Designing a minibinder for a KaiC-like domain protein

The site on this KaiC-like domain-containing protein from a Desulfurococcaceae archaeon poses a mixed chemical problem. A strand offers backbone groups for hydrogen bonding, while the neighbouring helix and loop set aromatic rings among acidic and basic side chains. A binder has to cover the oily parts without stranding charges away from water.

Target sequence: MRVISDLRELMEVVYGRDVVLVVISRTGVPEARVLQKTLRRIEEKSRGLVTTVMFLSEELKNDTVTISLFFKGVEVVRQDGIFGNEKKDYEALKWTISSVLNSRGVETPF

Starting binder, 68 residues: QFFLDNIPLPKSFDEKDADLLKEKDGLKVYRIKKPYPEYGITLYINALVVDGKLKGVQALAPLSPEDQ

Structure prediction before any mutation:
């Protein structure tokens, strides 16, 4: 999991990797902290297939947490809101990533 | 580039208007039957539910030849 606050750096990761999962939040939002463990688990269990990023920006107007999945540089999923529970967030994201990648011909190890 | 970036997501849904895609340990994922408002594309919308409460909403890009 990488922590990024510069949009240019984020785009370098998104275009440089096949599968990137990005959590987008303001700094200090409690729900985003819950996702840090979830993101580490996703990256570990995907055996490096999924690169995870925590993108922290103070330019956001509210404390809404969003999640974007990028495949080959294209945003293919956007999620608003989370469960706030590591196990449930992990299960939902795992299912979503597997479903989206499998439909595009990519097998997932989890 | 983020074609989903500025699309507002629904904050509620009626289960009668959705199909259940996944259920595990109280976690439910529904596919909303009606397409999201047209911006020249049709989006798939999933609702994430626990204990009868909507916790999140996903917009998904449709599969197309360009996505392959």
């Amino acid at each position: 999991m990488r922590v990024i606050s510069d949009l240019r750096e984020l785009m370098e990761v998104v275009y440089g990797r096949d599968v990137v999962l990005v959590v987008i939040s303001r700094t200090g939002v409690p729900e985003a902290r819950v996702l840090q463990k979830t993101l580490r688990r996703i990256e570990e269990k995907s055996r490096g297939l999924v690169t995870t990023v925590m993108f922290l920006s103070e330019e956001l107007k509210n404390d809404t947490v969003t999640i974007s999945l990028f495949f080959k540089g294209v945003e293919v999923v956007r999620q608003d809101g989370i469960f706030g529970n590591e196990k449930k967030d992990y299960e939902a994201l795992k299912w979503t990533i597997s479903s989206v990648l499998n439909s595009r011909g990519v097998e997932t190890p989890f | 580039q983020f074609f989903l970036d500025n699309i507002p997501l629904p904050k509620s849904f009626d289960e009668k208007d959705a199909d259940l895609l996944k259920e595990k340990d109280g976690l439910k994922v529904y596919r909303i039957k009606k397409p999201y408002p047209e911006y020249g594309i049709t989006l798939y919308i999933n609702a994430l539910v626990v204990d009868g409460k909507l916790k999140g909403v996903q917009a998904l890009a449709p599969l197309s030849p360009e996505d392959q």

Every structure and binding outcome here comes from computation, and none is measured. Each design is compared with the baseline, the best binder so far, and its replacements are dropped unless it takes over that role.

Design 1. Binder L27, on the second strand, rests against target F83, E91 and A92. Is L to I at position 27 likely to make the binder stickier toward the target? Prediction: yes, likely stickier. I27 keeps F83 and trades the other partners for K88. Branching near the backbone suits a strand and may fit this hydrophobic patch better. I27 joins the baseline.

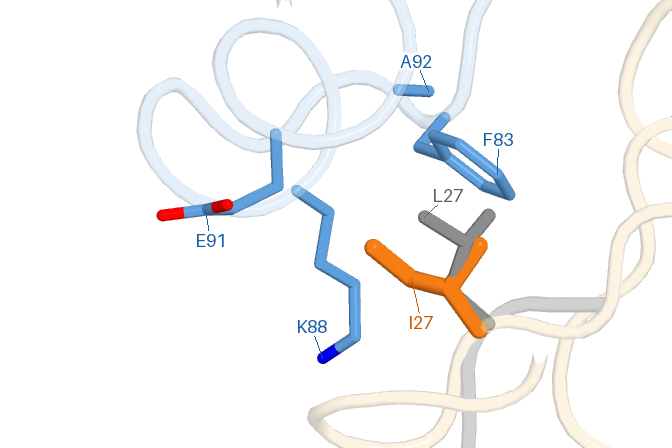
L to I at position 27 beside target F83, K88, E91 and A92, with the old side chain gray, the new orange and target residues blue. Each close-up shows one of several predicted models, with close polar atoms joined by dashes; a bond that most other predictions lack is treated as absent in the text.

Design 2. Binder A61, in a loop, touches target V76 and hydrogen-bonds through its backbone to V76 and R104. Will A to E at position 61 let the binder engage the target more strongly? Prediction: no, less strongly. E61 keeps V76 and forms a salt bridge with R104, but binder L63 loses S103 and R104. An exposed charge pair may not repay the disturbed packing.

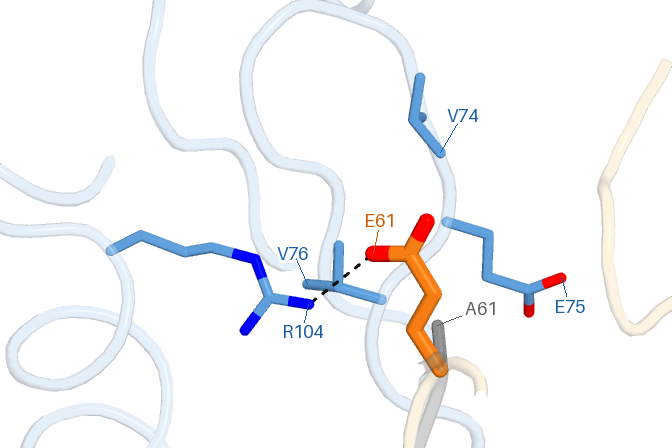
A to E at position 61, with target V76 and R104.

Design 3. In the same loop, binder L63 lies against target S103 and R104. Statement: L to V at position 63 would impair recognition of the target. True? Prediction: not true; recognition stays steady. The shorter valine only grazes those residues, while binder L4 gains target V76. Close packing at position 63 seems dispensable.

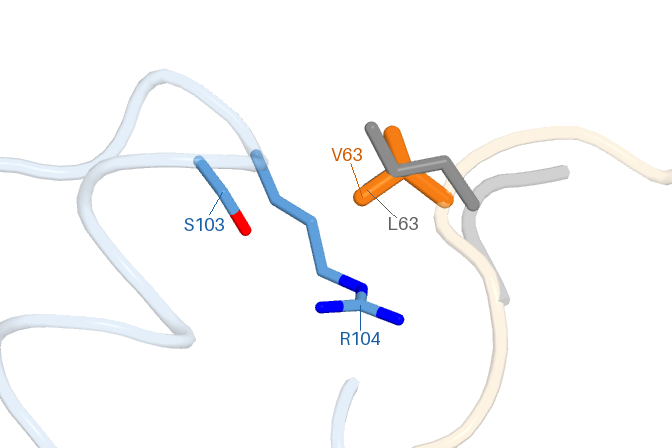
L to V at position 63, with target S103 and R104.

Design 4. Binder F2 contacts target M11 and F70, N46 brushes W95 and T96, and A61 bonds to V76 and R104. True or false: with F to W at position 2, N to T at position 46 and A to Y at position 61, the binder no longer binds as well as the baseline. Prediction: true, it binds far less well. No reliable bound arrangement emerges. Larger rings could crowd the interface, but no single replacement can be blamed.

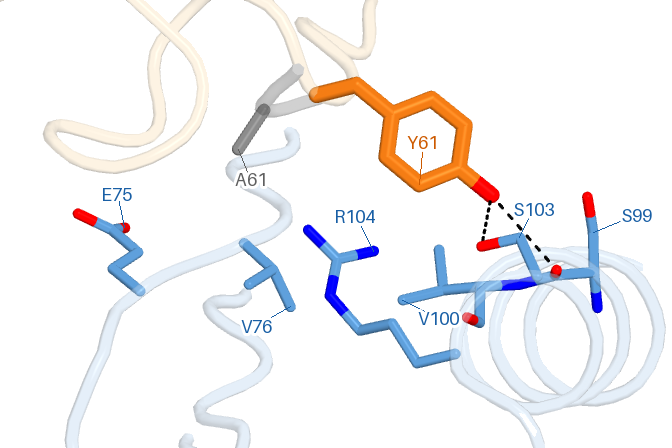
A to Y at position 61, with target V76, S103 and R104.

Design 5. Binder N46, on the third strand, only skims target W95 and T96. Claim: the design with N to Q at position 46 and the baseline bind about equally. True or false? Prediction: true, about equally. Glutamine makes the same faint contacts, so a slightly longer, flexible amide apparently fits without adding anything.

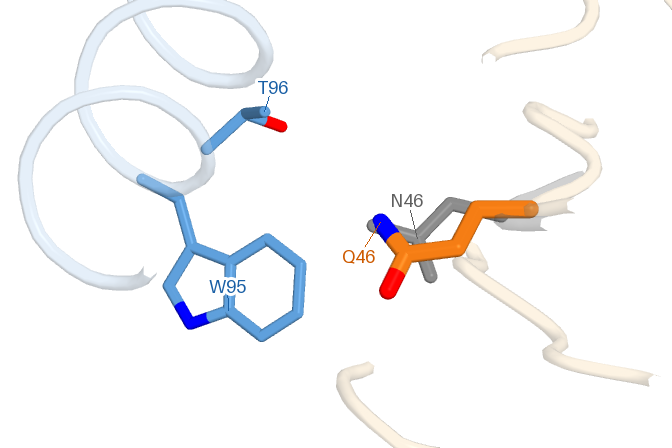
N to Q at position 46, with target W95 and T96.

Design 6. Binder F3, in the first helix, has no lasting target contact in the baseline. Is F to Y at position 3 likely to make the binder stickier? Prediction: no, likely unchanged. Tyrosine finds no partner either, which probably leaves its hydroxyl in water. Binder L9 picks up target R78 without evident benefit.

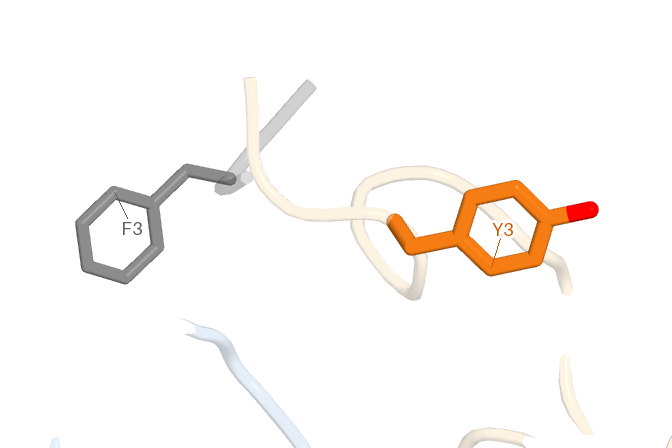
F to Y at position 3, with the old binder laid onto the new pose and no target residue near enough to draw.

Design 7. Binder K22, on the first strand, leans on target W95. Will K to Y at position 22 let the binder engage the target more strongly? Prediction: yes, more strongly. Y22 keeps W95 and hydrogen-bonds to E91, and binder L4 gains V76. A ring tipped with a hydroxyl plausibly suits a tryptophan beside an acid. Y22 is carried forward.

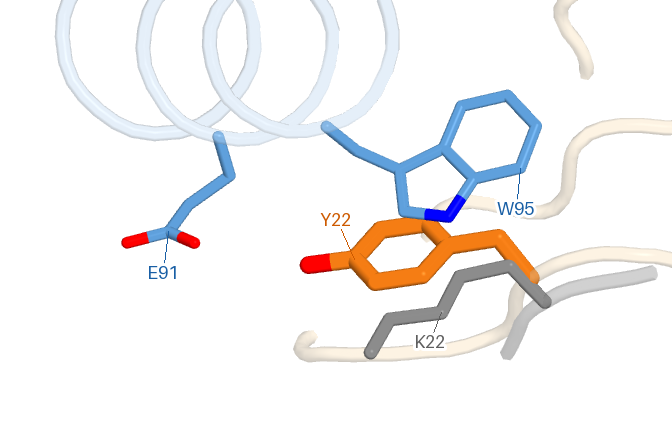
K to Y at position 22, with target E91 and W95.

Design 8. Binder Q1 has no regular partner, N6 grazes target R78, and A59 pairs its backbone with that of R78. Statement: Q to Y at position 1, N to T at position 6 and A to E at position 59 would together impair recognition. True? Prediction: true, recognition would be severely impaired. The binder's placement becomes uncertain. A charge on the pairing strand is one suspect, though the three effects cannot be separated.

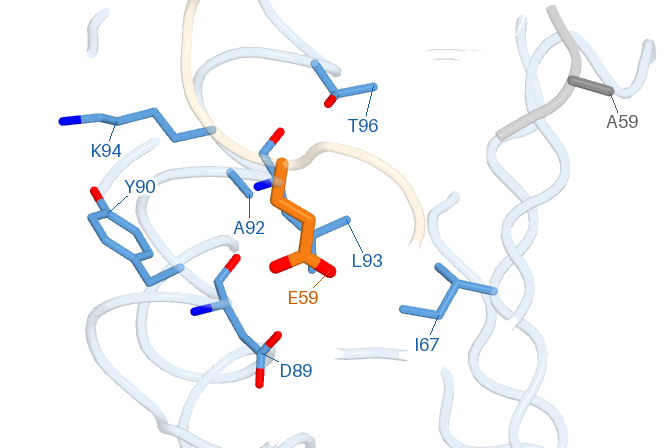
A to E at position 59, with the variant laid onto the earlier design's pose and target A92, L93 and T96 among the residues drawn.

Design 9. Binder L48, on the third strand, sits against target Q79 and F83. True or false: with L to T at position 48, the binder no longer binds as well as the baseline. Prediction: true, it binds far less well. The complex cannot be modelled with confidence. Threonine is shorter, branches earlier and is more polar, so it probably covers F83 poorly.

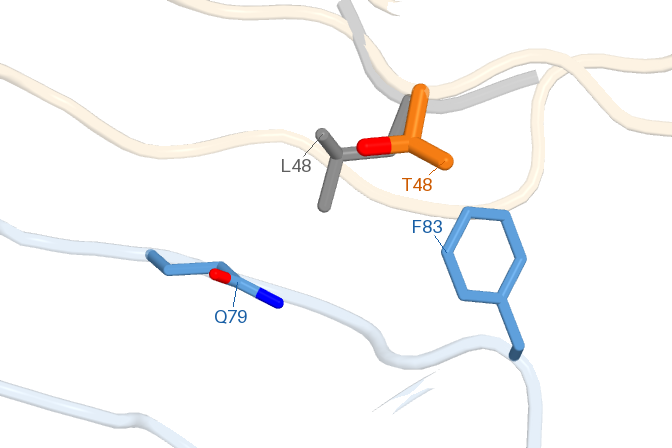
L to T at position 48, with the variant laid onto the earlier design's pose near target Q79 and F83.

Design 10. Binder K55, on the fourth strand, pairs its backbone with target I82 and touches F83. Claim: the design with K to L at position 55 and the baseline bind about equally. True or false? Prediction: false; the variant binds far worse. It has no dependable docked position. Branched leucine may fit badly where lysine's slender chain lies, but the contacts do not establish a cause.

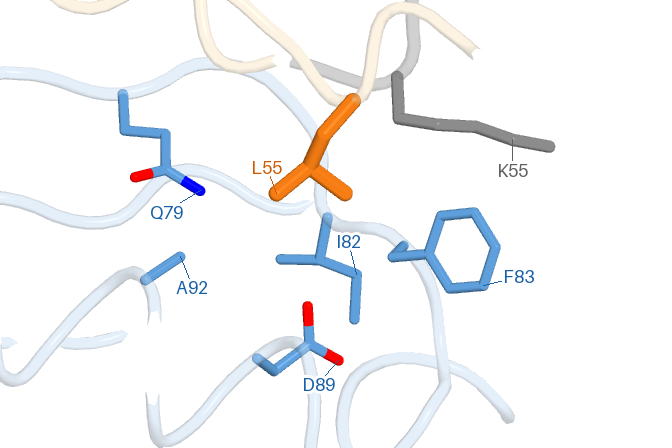
K to L at position 55, with target Q79, I82 and F83.

Design 11. Binder Y22 lies on target W95 and hydrogen-bonds to E91. Is Y to E at position 22 likely to make the binder stickier? Prediction: no, likely much less sticky. E22 still reaches W95 but loses the bond to E91, and a new backbone bond from binder L4 to target E75 does not compensate. Unlike lysine or tyrosine, glutamate probably repels E91.

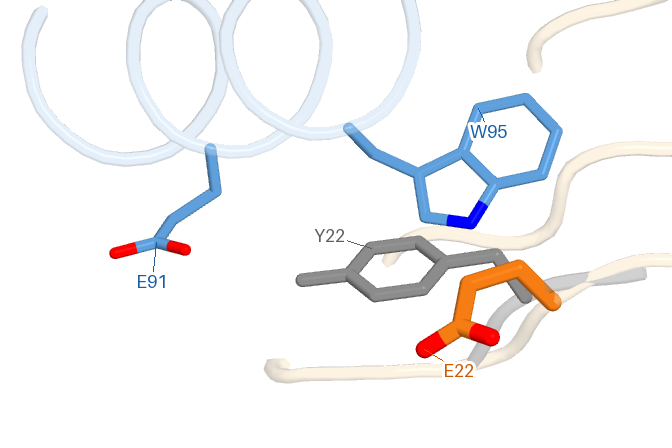
Y to E at position 22, with target E91 and W95.

Design 12. Binder A59, on the fourth strand, shares backbone hydrogen bonding with target R78. Will A to T at position 59 let the binder engage the target more strongly? Prediction: no, less strongly. The pairing survives, but binder F2 loses target M11 and F70, and L4 loses its packing against E75. The added bulk may nudge the binder's first helix aside.

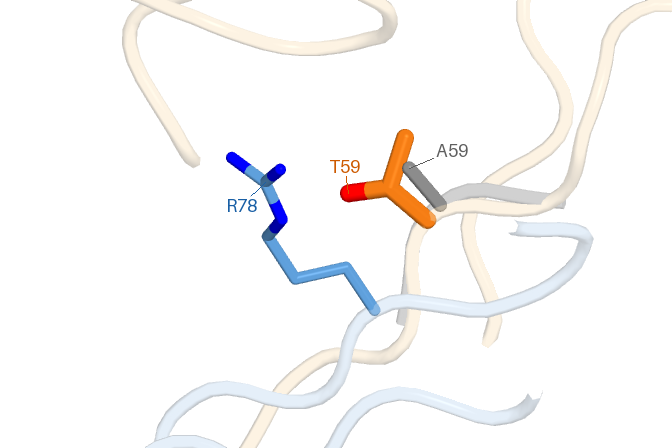
A to T at position 59, with target R78.

Design 13. Binder N46 lightly touches target W95. Statement: N to W at position 46 would impair recognition. True? Prediction: true, recognition would be badly impaired. No convincing complex forms in the model. A space that accepts glutamine may be too tight for a rigid double ring.

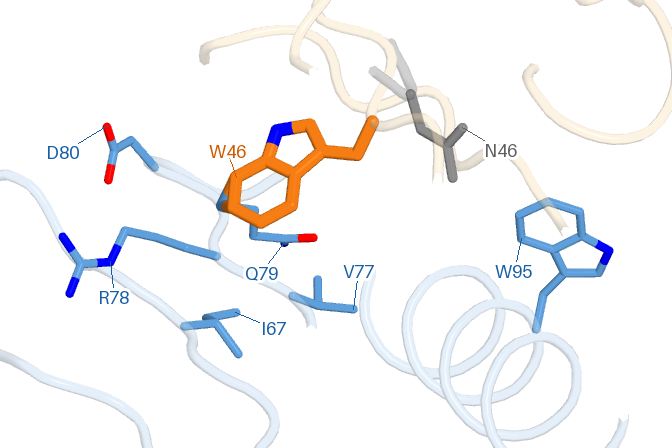
N to W at position 46, with target V77, Q79 and W95.

Design 14. Binder F2 contacts target M11, F70 and E75. Loop residue D25 bonds through its backbone to target K88 and sits near the like-charged E91, while A47 has no stable target contact. True or false: with F to L at position 2, D to Y at position 25 and A to I at position 47, the binder no longer binds as well as the baseline. Prediction: false; it binds better now. Y25 settles against K87 and E91, L2 merely brushes E75, and I47 stays clear of the target. Binder K24 loses its salt bridge to E91 but also its proximity to the like-charged K94, and L48 loses Q79. Relief of charge repulsion may help, though no replacement is isolated. All three enter the baseline.

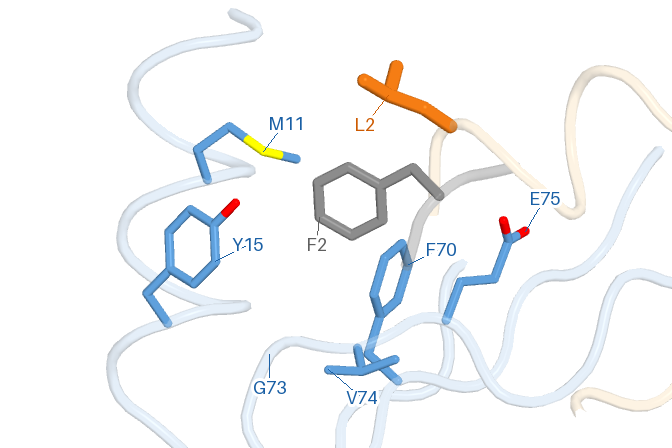
F to L at position 2, with target M11, F70 and E75.

Design 15. Binder N6 skims target R78, K55 meets I82 and F83, and A61 bonds to V76 and R104. Claim: the design with N to Q at position 6, K to A at position 55 and A to E at position 61 binds about as well as the baseline. True or false? Prediction: false; the variant binds worse. Q6 and A55 keep their predecessors' contacts, and E61 again forms a salt bridge with R104. Binder D5 gains a backbone bond to E75, but L60 loses V77 and L63 loses S103. The echo of design 2 suggests that E61 contributes, without clearing the other replacements.

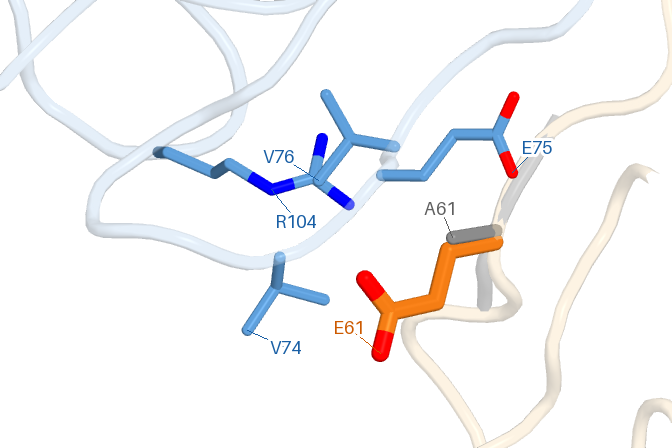
A to E at position 61, with target E75, V76 and R104.

Design 16. Binder N46 still makes only glancing contact with target W95. Is N to Y at position 46 likely to make the binder stickier? Prediction: no, likely far less sticky. As with tryptophan, the model cannot place the binder reliably, which strengthens the inference that aromatic rings lack room here.

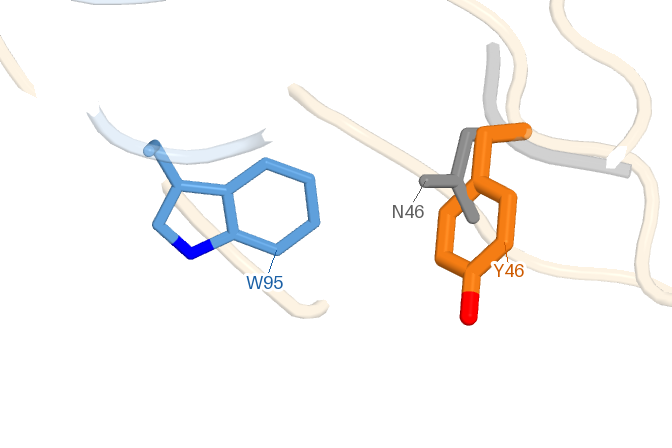
N to Y at position 46, with target W95.

Design 17. Binder L48 rests on target F83. Will L to V at position 48 let the binder engage the target more strongly? Prediction: no, much less strongly. V48 still touches F83, but contacts shift elsewhere: binder L4 loses V76 and I7 loses its backbone bond to R78, while L2, Y25 and I27 gain contacts. Since nonpolar valine fares poorly just as threonine does, leucine's reach and shape probably matter beyond its oiliness.

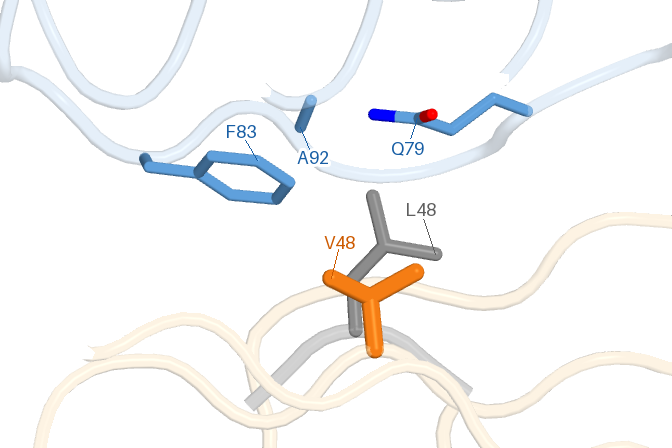
L to V at position 48, with target Q79, F83 and A92.

Design 18. Binder Y25 lies against target K87 and E91. Statement: Y to H at position 25 would impair recognition. True? Prediction: not true; recognition stays steady. H25 keeps E91 and gives up K87, suggesting that a smaller ring suffices. The baseline retains tyrosine.

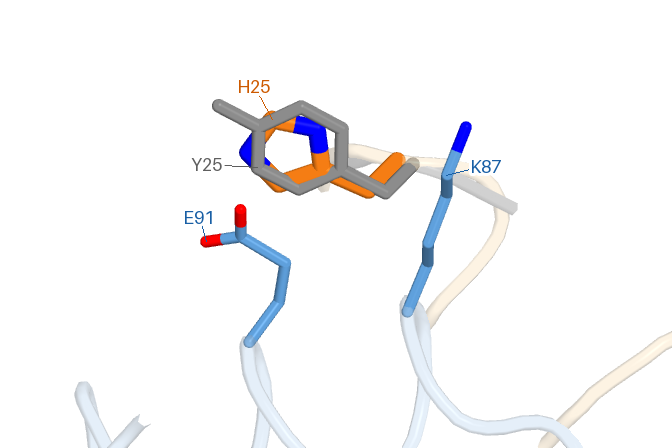
Y to H at position 25, with target K87 and E91.

The best binder overall is design 14, which carries L2, Y22, Y25, I27 and I47. It is predicted to bind far better than the starting design, through a confidently modelled interface.

Final sequence: QLFLDNIPLPKSFDEKDADLLYEKYGIKVYRIKKPYPEYGITLYINILVVDGKLKGVQALAPLSPEDQ

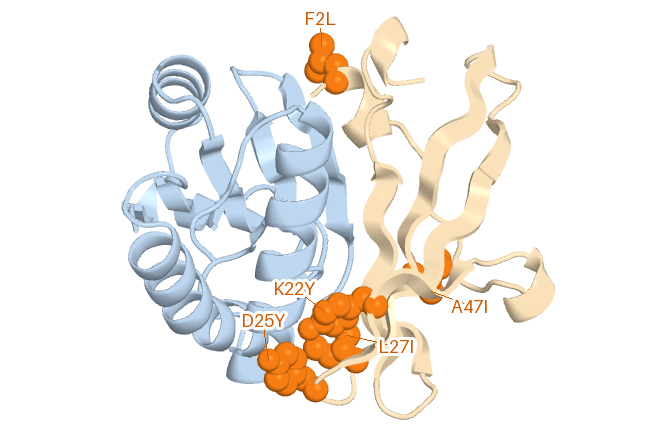
The whole final complex, with the target pale blue, the binder pale orange and side chains that differ from the start as orange spheres.

What does this target want? The predictions favor a strand that pairs with its backbone: binder K55, V57, A59 and A61 meet target I82, D80, R78 and V76, respectively. Binder Q58 adds hydrogen bonds to target Q79 and T96, while L4 and L60 cover V77. Around target F83, the favored side chains are isoleucine at binder position 27 and leucine at 48, supported by V50 and K55. Target W95 is covered by binder L21, V29 and, preferably, tyrosine at 22. Near target E91, tyrosine and histidine serve about equally at binder position 25.

The predictions also favor keeping alanine at binder positions 59 and 61 and an amide at 46, while positions 3 and 63 tolerate the modest changes tried. They weigh against glutamate at 22, aromatic rings at 46, valine or threonine at 48, leucine at 55, threonine at 59, and a salt bridge from 61 that comes at the expense of nearby packing.